# Fitting a nanobody to a NUDIX hydrolase

A protein surface that mixes oily side chains with charged ones poses an awkward problem: a binder must cover the former without stranding the latter away from water. The site considered here, on a NUDIX hydrolase from Clostridiaceae, is such a surface, and the binder was a nanobody. All structures and binding outcomes below were computed, and none was measured in an assay.

Target sequence: MKEIIKSKEQVYQGKIFNVERVLVELPNGQDGIRDILRHPGAVAILAVNDHNEILMEKQYRTALDRVIFEIPAGKVDPGEEKASTAIRELEEETGFTTQNIELLGDVALAAGYSDEVISIYLAKDLVAGSDKPDDDEFLEWEFIPKDMVMELIRSNFIQDSKTICAMLYFEMRMKL

Starting nanobody: EVQLVESGGGLVQAGGSLRLSCVASGITLDDDLNAWYRQPPGNERDWVATINDVTPSYADSVKGRFTVSRDNAKNTLYLQMNSLEPEDTATYYCWDWLASIWGQGTLVTVSS

The predicted pose of the binder on its target:
Amino acid sequence: MKEIIKSKEQVYQGKIFNVERVLVELPNGQDGIRDILRHPGAVAILAVNDHNEILMEKQYRTALDRVIFEIPAGKVDPGEEKASTAIRELEEETGFTTQNIELLGDVALAAGYSDEVISIYLAKDLVAGSDKPDDDEFLEWEFIPKDMVMELIRSNFIQDSKTICAMLYFEMRMKL
Amino acid sequence: EVQLVESGGGLVQAGGSLRLSCVASGITLDDDLNAWYRQPPGNERDWVATINDVTPSYADSVKGRFTVSRDNAKNTLYLQMNSLEPEDTATYYCWDWLASIWGQGTLVTVSS
């Protein structure tokens, strides 16, 4: 079933991702064209407090033209370990930090045309930063009870894929 | 001025019913997410019910007994509470997601 790469051409260079046009040989021997979005990868953080509440952010998403409810996330910087990125992004967006972080899983968001993978981390034992630089550097966030988040997913109010996947991983862990 | 004002609390016998109201001013509840929470005396705040558009959700402890609804023309959120139990005694708060605001609360006391 493998498609053999015959050539590639970069057709777009953006701030966040690139697009390559790839000529492939299909399993039947015919040529195919694949426009592939190349992305450096991201992390997302499922931060849970001692009251079983999920740290959720309100964020305006230009691509959707609305405010959505999602867990913190950020792009991985070159040379940075993903767990370190998760801790950094959590602190930058919310002021919380932690010594207790672990990988829940990796999610391919749109495998039909993108190589973007989001690594989802569970953060526990949260510590509030007392030395926030200023208030306008943080996103709006709230702690939301886990069961409420699950109902917001069930009712399709939460549509953000990394958030849905994070809650799935978390629920599966709680059953084990 | 943006605010949420709860009303309808009071003293009720176990098995009874109450209807709480939450009137919003300075914001519109339409196309928003709203919730009811409660804080039992000496305890932490608990989630009770949430409504987005017309889709309600409930905490397990109140399913089948409580009904949340919203009248967008009156800009008012409601909580119908039936088959009340002493464990439902709490101050009840309404909450608005987009504006991130809480009401002042209305006290419900359920006597045995």

Numbering runs sequentially along each chain and follows no antibody scheme. On the target, V67, I68, F69, I144, M148, L152 and F157 offered nonpolar surface, bordered by K58, E142, E151 and S155. Every mutation was made in the nanobody, and each step was compared with the parent, the best design up to that point.

## W97→M/A99→W

In CDR3, W97 lay against the target's K58, V67, I68, F69 and F157, while A99 only grazed K58. The W97→M/A99→W variant was predicted to bind worse. M97 kept the backbone hydrogen bond to K58 but packed only against F69 and F157, and W99 added little. A flexible chain probably covered this patch less well than a broad indole ring.

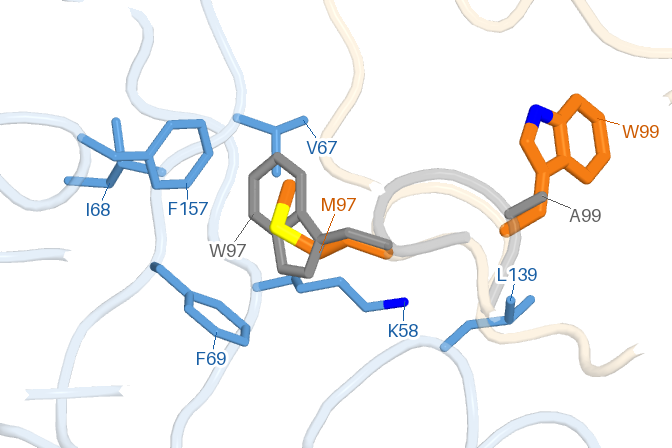
W97→M/A99→W near target K58, V67, I68, F69 and F157, with old side chains gray, new ones orange and target residues blue. Only one of the repeated predictions is pictured each time, with dashes for its possible hydrogen bonds; the description keeps to bonds found in a majority of the models.

## T55→S/L98→Y/S100→Y

T55 in CDR2 brushed the target's S155, and in CDR3 both the L98 backbone and S100 hydrogen-bonded to K58. With these mutations, the modelled complex was much weaker. No reliable binding arrangement emerged, so crowding by the tyrosines remained a guess.

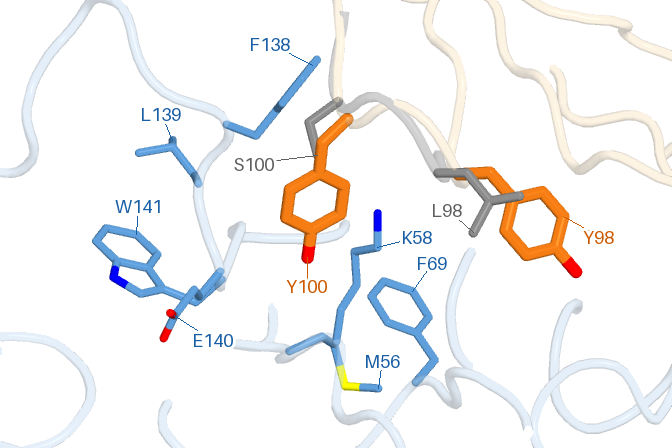
L98→Y/S100→Y near target K58, F69 and E140.

## L33→W/N52→Y

L33 in CDR1 touched the target's L152 and F157, and N52 in CDR2 also met F157. For predicted binding, L33→W/N52→Y was very harmful. The nanobody could not be placed with confidence; perhaps the large rings overfilled the space around F157.

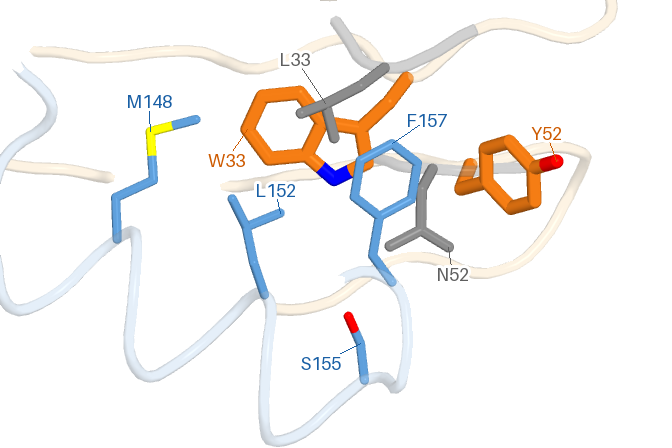
L33→W/N52→Y beside target M148, L152 and F157.

## A35→Y/N52→G

A35 in CDR1 scarcely reached the target's M148, while N52 rested on F157. The prediction for A35→Y/N52→G was a large impairment. Without a trustworthy model of the complex, added bulk at 35 could not be separated from the missing side chain at 52.

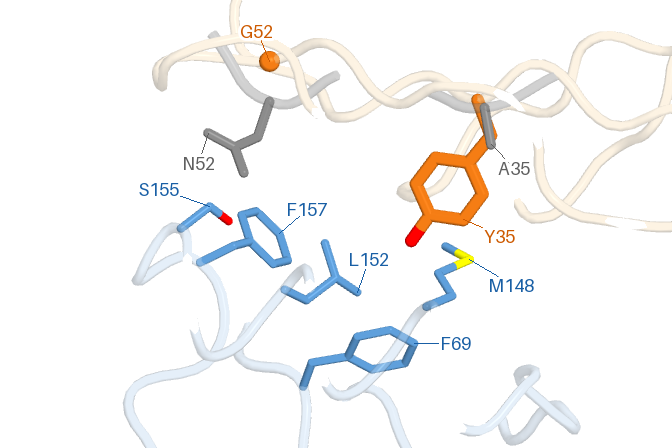
A35→Y/N52→G near target M148 and F157.

## W97→Y/S100→D

W97 spanned the target's nonpolar patch around F69, and S100 hydrogen-bonded to K58. Compared with the parent, W97→Y/S100→D gave far looser predicted binding, with no dependable placement. Aspartate might seem a natural partner for lysine, but the target's nearby E140 and E142 may have repelled it.

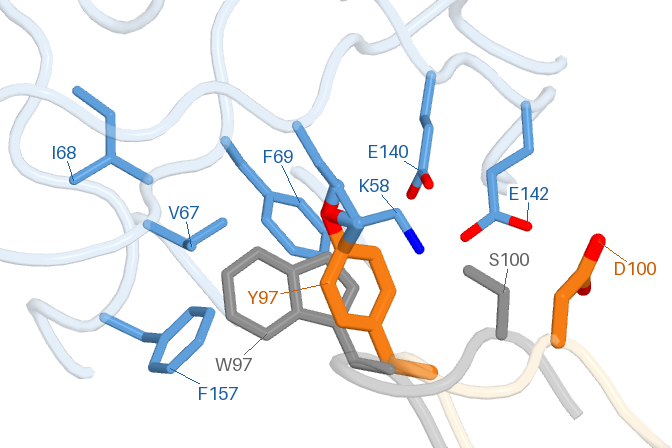
W97→Y/S100→D near target K58, F69, E140 and E142.

## S57→L/W97→F

S57 in CDR2 touched the target's E151, and W97 reached from K58 to F157. This variant was predicted to bind less well. L57 extended to L152 and S155, whereas F97 lost I68. The extra contacts evidently did not pay, possibly because the ring was smaller or because leucine shielded the E151 carboxylate from water.

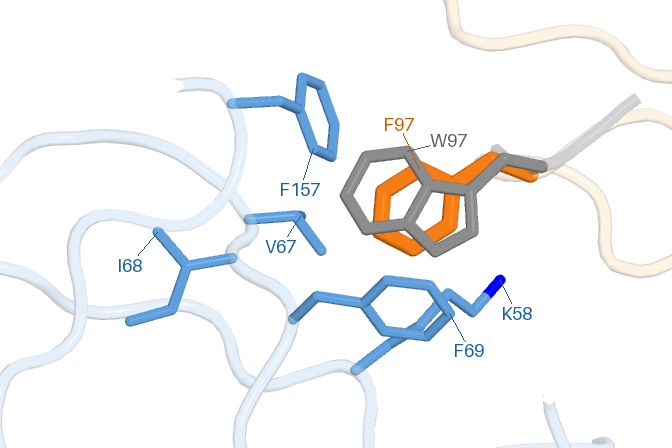
W97→F against target K58, V67, I68, F69 and F157.

## T50→S/N52→T

In CDR2, T50 packed against the target's M148 and N52 against F157. With T50→S/N52→T, the modelled complex was tighter, and this became the parent. S50 largely let go of M148, but L33 reached it, and L98 met V67. T52 stayed on F157, where its methyl group may have suited the ring better than an amide, though neither mutation was tested alone.

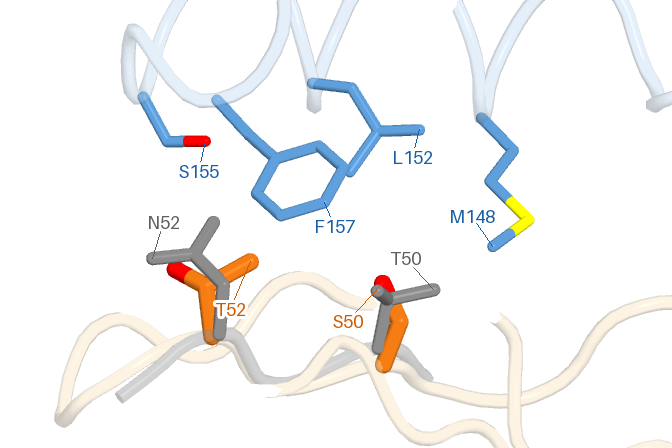
T50→S/N52→T beside target M148 and F157.

## S57→G/A99→P

S57 now hydrogen-bonded to the target's E151, while A99 remained at the fringe of K58. For predicted binding, S57→G/A99→P was beneficial, and both mutations were carried forward. G57 hardly met E151, and P99 made no lasting contact. The L98 backbone bond to K58 disappeared, and S100 switched from K58 to E142. Direct contacts did not explain the gain; proline may have favored a useful CDR3 shape.

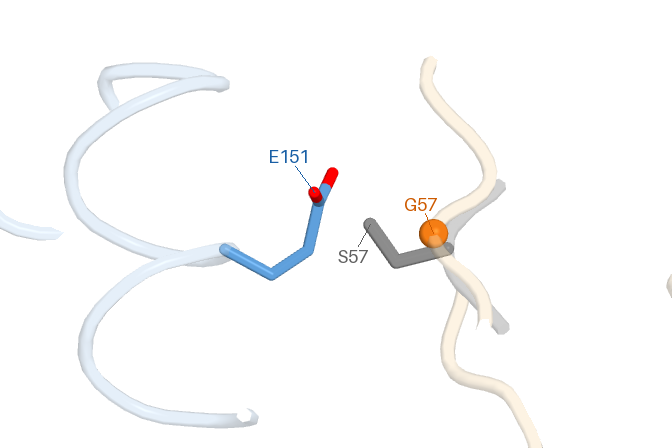
S57→G beside target E151.

## S50→T/W95→F

S50 skimmed the target's M148 and E151. W95 in CDR3 packed against E142, I144 and M148 and hydrogen-bonded to E142. The prediction for S50→T/W95→F was a severe impairment. T50 regained M148, but F95 retained only a faint touch on E142. Since earlier parents had carried T50, the smaller ring was the likelier cause.

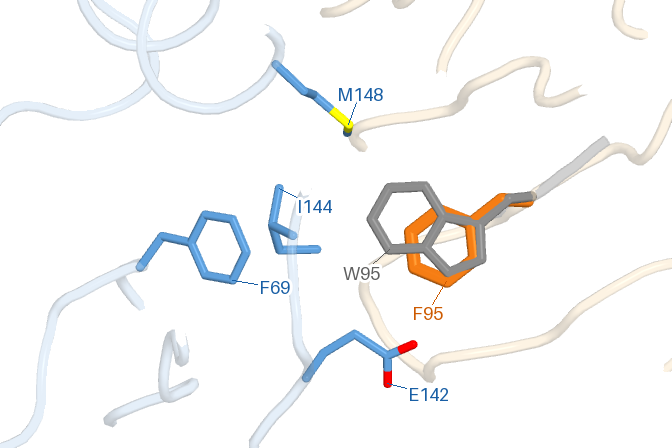
W95→F near target E142, I144 and M148.

## L33→I/W95→Y

L33 touched the target's M148, L152 and F157, while W95 bridged E142 and the nonpolar I144 and M148. Against the parent, L33→I/W95→Y produced much looser predicted binding. I33 traded M148 for F69. Y95 hydrogen-bonded to E142 but lost I144 and M148, suggesting that a polar bond could not replace tryptophan's nonpolar reach.

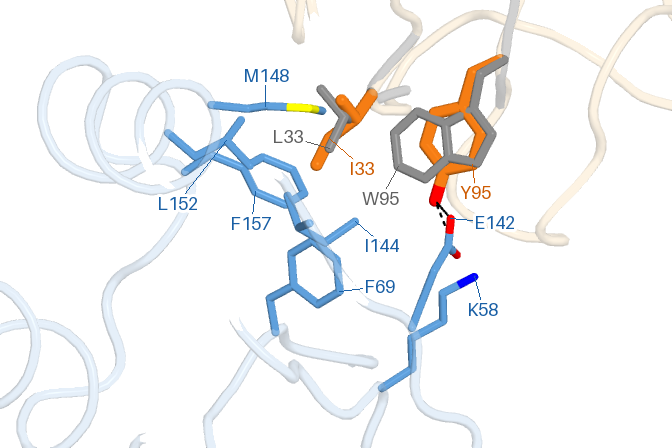
L33→I/W95→Y among target F69, E142, I144, M148 and F157.

## L33→V/S50→Y/T52→L

L33 and T52 shared the target's F157, L33 also met M148 and L152, and S50 sat lightly by M148 and E151. This variant was predicted to bind far worse. Y50 made new contacts, including a hydrogen bond to E151, and L52 kept F157. However, V33 and W95 lost M148, framework W47 lost P145, and the nanobody's D46 approached the target's like-charged D147. Tyrosine may have wedged the interface out of position.

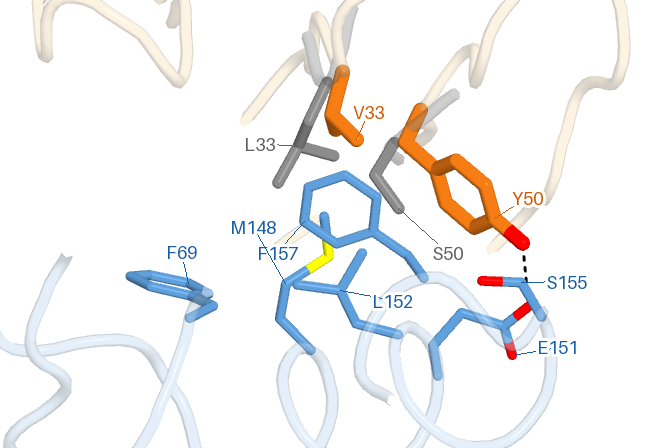
L33→V/S50→Y near target M148, E151, L152 and F157.

## G57→Y/W97→A/S100→R

G57 lay just within reach of the target's E151, W97 covered the F69 patch, and S100 hydrogen-bonded to E142. With these mutations, the predicted complex was much weaker and its arrangement uncertain. Removing the indole plausibly cost the most, although both other mutations added considerable bulk.

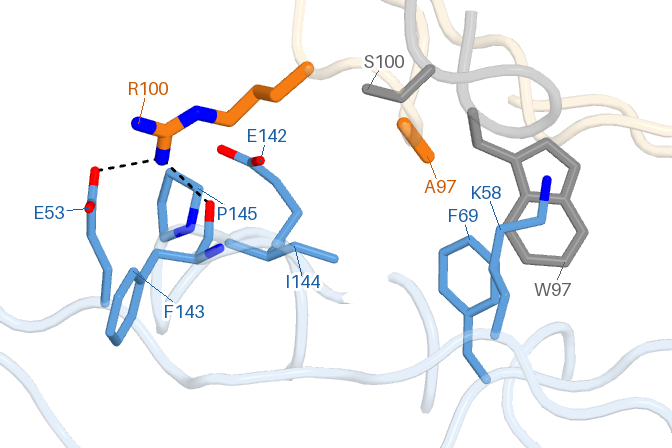
W97→A/S100→R near target K58, F69 and E142.

## L33→Y/L98→V/S100→T

L33 sat against the target's M148, L152 and F157, L98 against V67, and S100 bonded to E142. For predicted binding, this combination was very damaging, and no credible complex resulted. Burying a tyrosine hydroxyl may have been costly, as may branching close to the CDR3 backbone.

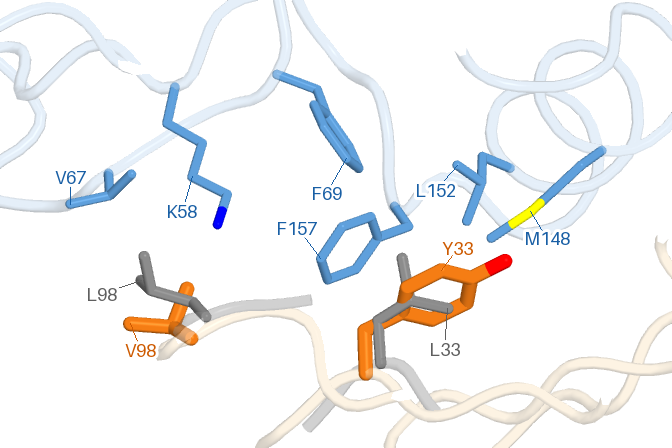
L33→Y/L98→V near target V67, M148, L152 and F157.

## L33→A/G57→Y

L33 occupied the target's nonpolar patch at L152 and F157, while G57 had almost no contact with E151. The computed verdict on L33→A/G57→Y was a large impairment, again without a reliable placement. Alanine probably left a gap, and tyrosine may have crowded E151.

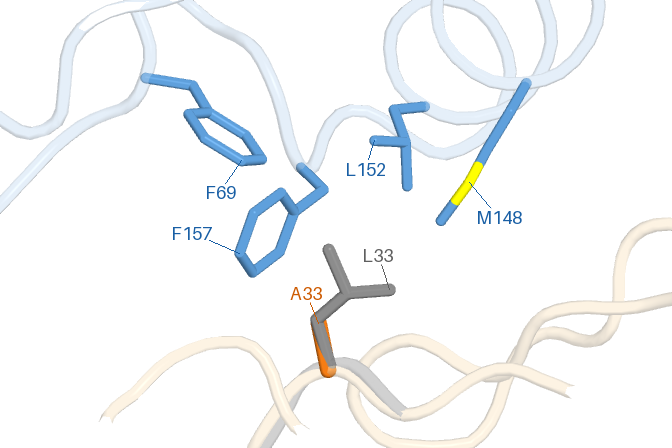
L33→A, overlaid on the parent's binding position, near target M148, L152 and F157.

## L98→N/S100→H

L98 rested on the target's V67, and S100 hydrogen-bonded to E142. Relative to the parent, L98→N/S100→H gave far looser predicted binding. N98 left V67 and bonded to K58, while W97 lost its backbone bond to that lysine. H100 touched E142 without bonding. Gaining a hydrogen bond apparently did not repay the disturbance to the loop.

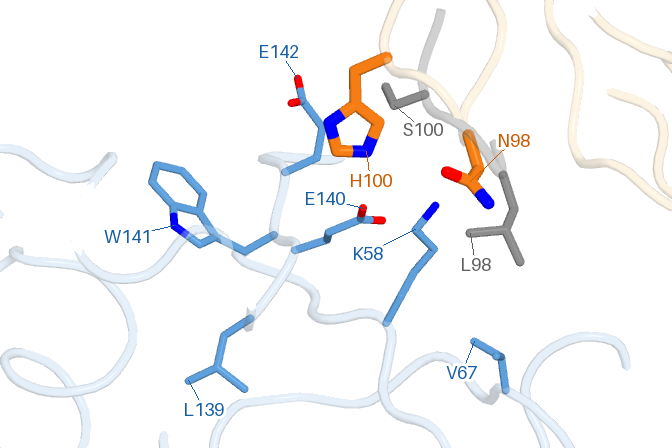
L98→N/S100→H near target K58, V67 and E142.

## T55→H/W97→Y

T55 now packed against the target's S155, and W97 still covered V67, I68, F69 and F157. This variant was predicted to bind worse. H55 kept S155, but Y97 lost V67 and I68 despite preserving the backbone bond to K58. As with methionine and phenylalanine, incomplete coverage was the likely explanation.

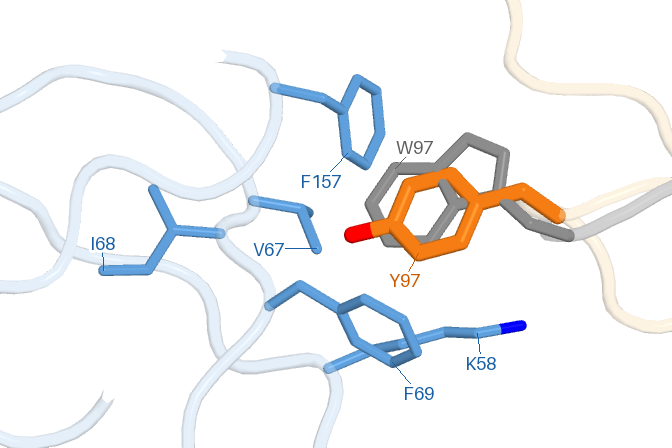
W97→Y against target K58, V67, I68, F69 and F157.

## S50→T/V54→D/T55→I

In CDR2, S50 grazed the target's M148 and E151, V54 had no stable contact, and T55 met S155. With S50→T/V54→D/T55→I, the modelled complex was tighter, making this the new parent. T50 packed against M148, I55 stayed on S155, and T52 gained a hydrogen bond to S155; D54 made no steady contact. Better seating of CDR2 may have outweighed L33 losing M148 and W95 losing both I144 and its bond to E142. No single mutation could be credited.

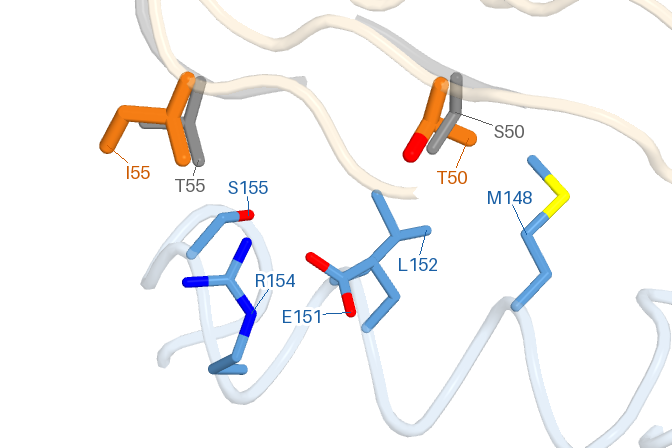
S50→T/T55→I beside target M148, E151 and S155.

## L33→F/L98→M

L33 now touched the target's F69, L152 and F157, and L98 touched V67. For predicted binding, L33→F/L98→M was harmful. M98 added K58, and F33 reached M148 while T50 lost it. The larger ring may simply have displaced a useful neighbor.

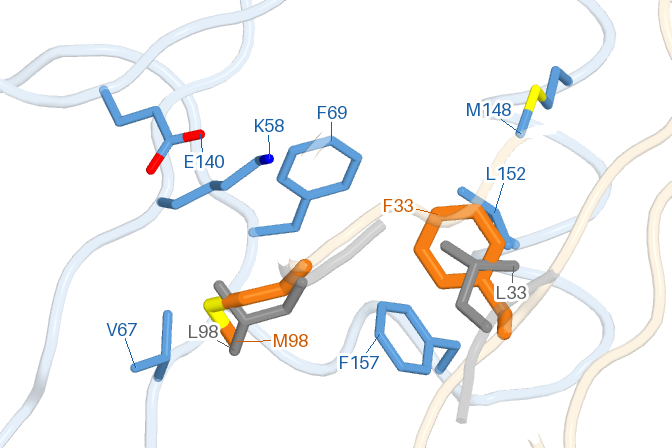
L33→F/L98→M near target K58, V67, F69, M148 and F157.

## What the predictions favor at this site

The best design differed from the start by N52→T/V54→D/T55→I/S57→G/A99→P, with position 50 back at threonine. It was predicted to bind far better than the start, through a confidently modelled interface.

Best design: EVQLVESGGGLVQAGGSLRLSCVASGITLDDDLNAWYRQPPGNERDWVATITDDIPGYADSVKGRFTVSRDNAKNTLYLQMNSLEPEDTATYYCWDWLPSIWGQGTLVTVSS

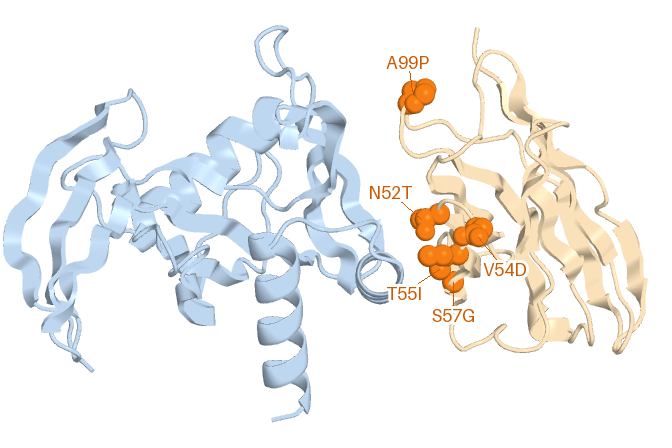
The whole final complex, with the target pale blue, the nanobody pale orange and side chains differing from the start as orange spheres.

The predictions favored a nonpolar core built from the nanobody's W97 across the target's V67, I68, F69 and F157, W95 on M148, and L33 among F69, L152 and F157. Every variant replacing one of these fared worse, though always alongside other mutations. Framework Y37 and W47, never varied, covered the target's P145 and M148.

Around that core, the models preferred serine or threonine at 50, threonine at 52, isoleucine at 55 against the target's S155, glycine at 57, leucine at 98 against V67, and proline at 99. Hydrogen bonds from the nanobody's W97 backbone to K58, T52 to S155 and S100 to E142 helped satisfy the target's polar rim.

The predictions argued against shrinking the tryptophans, resizing L33, or putting bulky or charged side chains at the small rim positions, especially 100. Added contacts were a poor guide whenever they came at the expense of existing packing.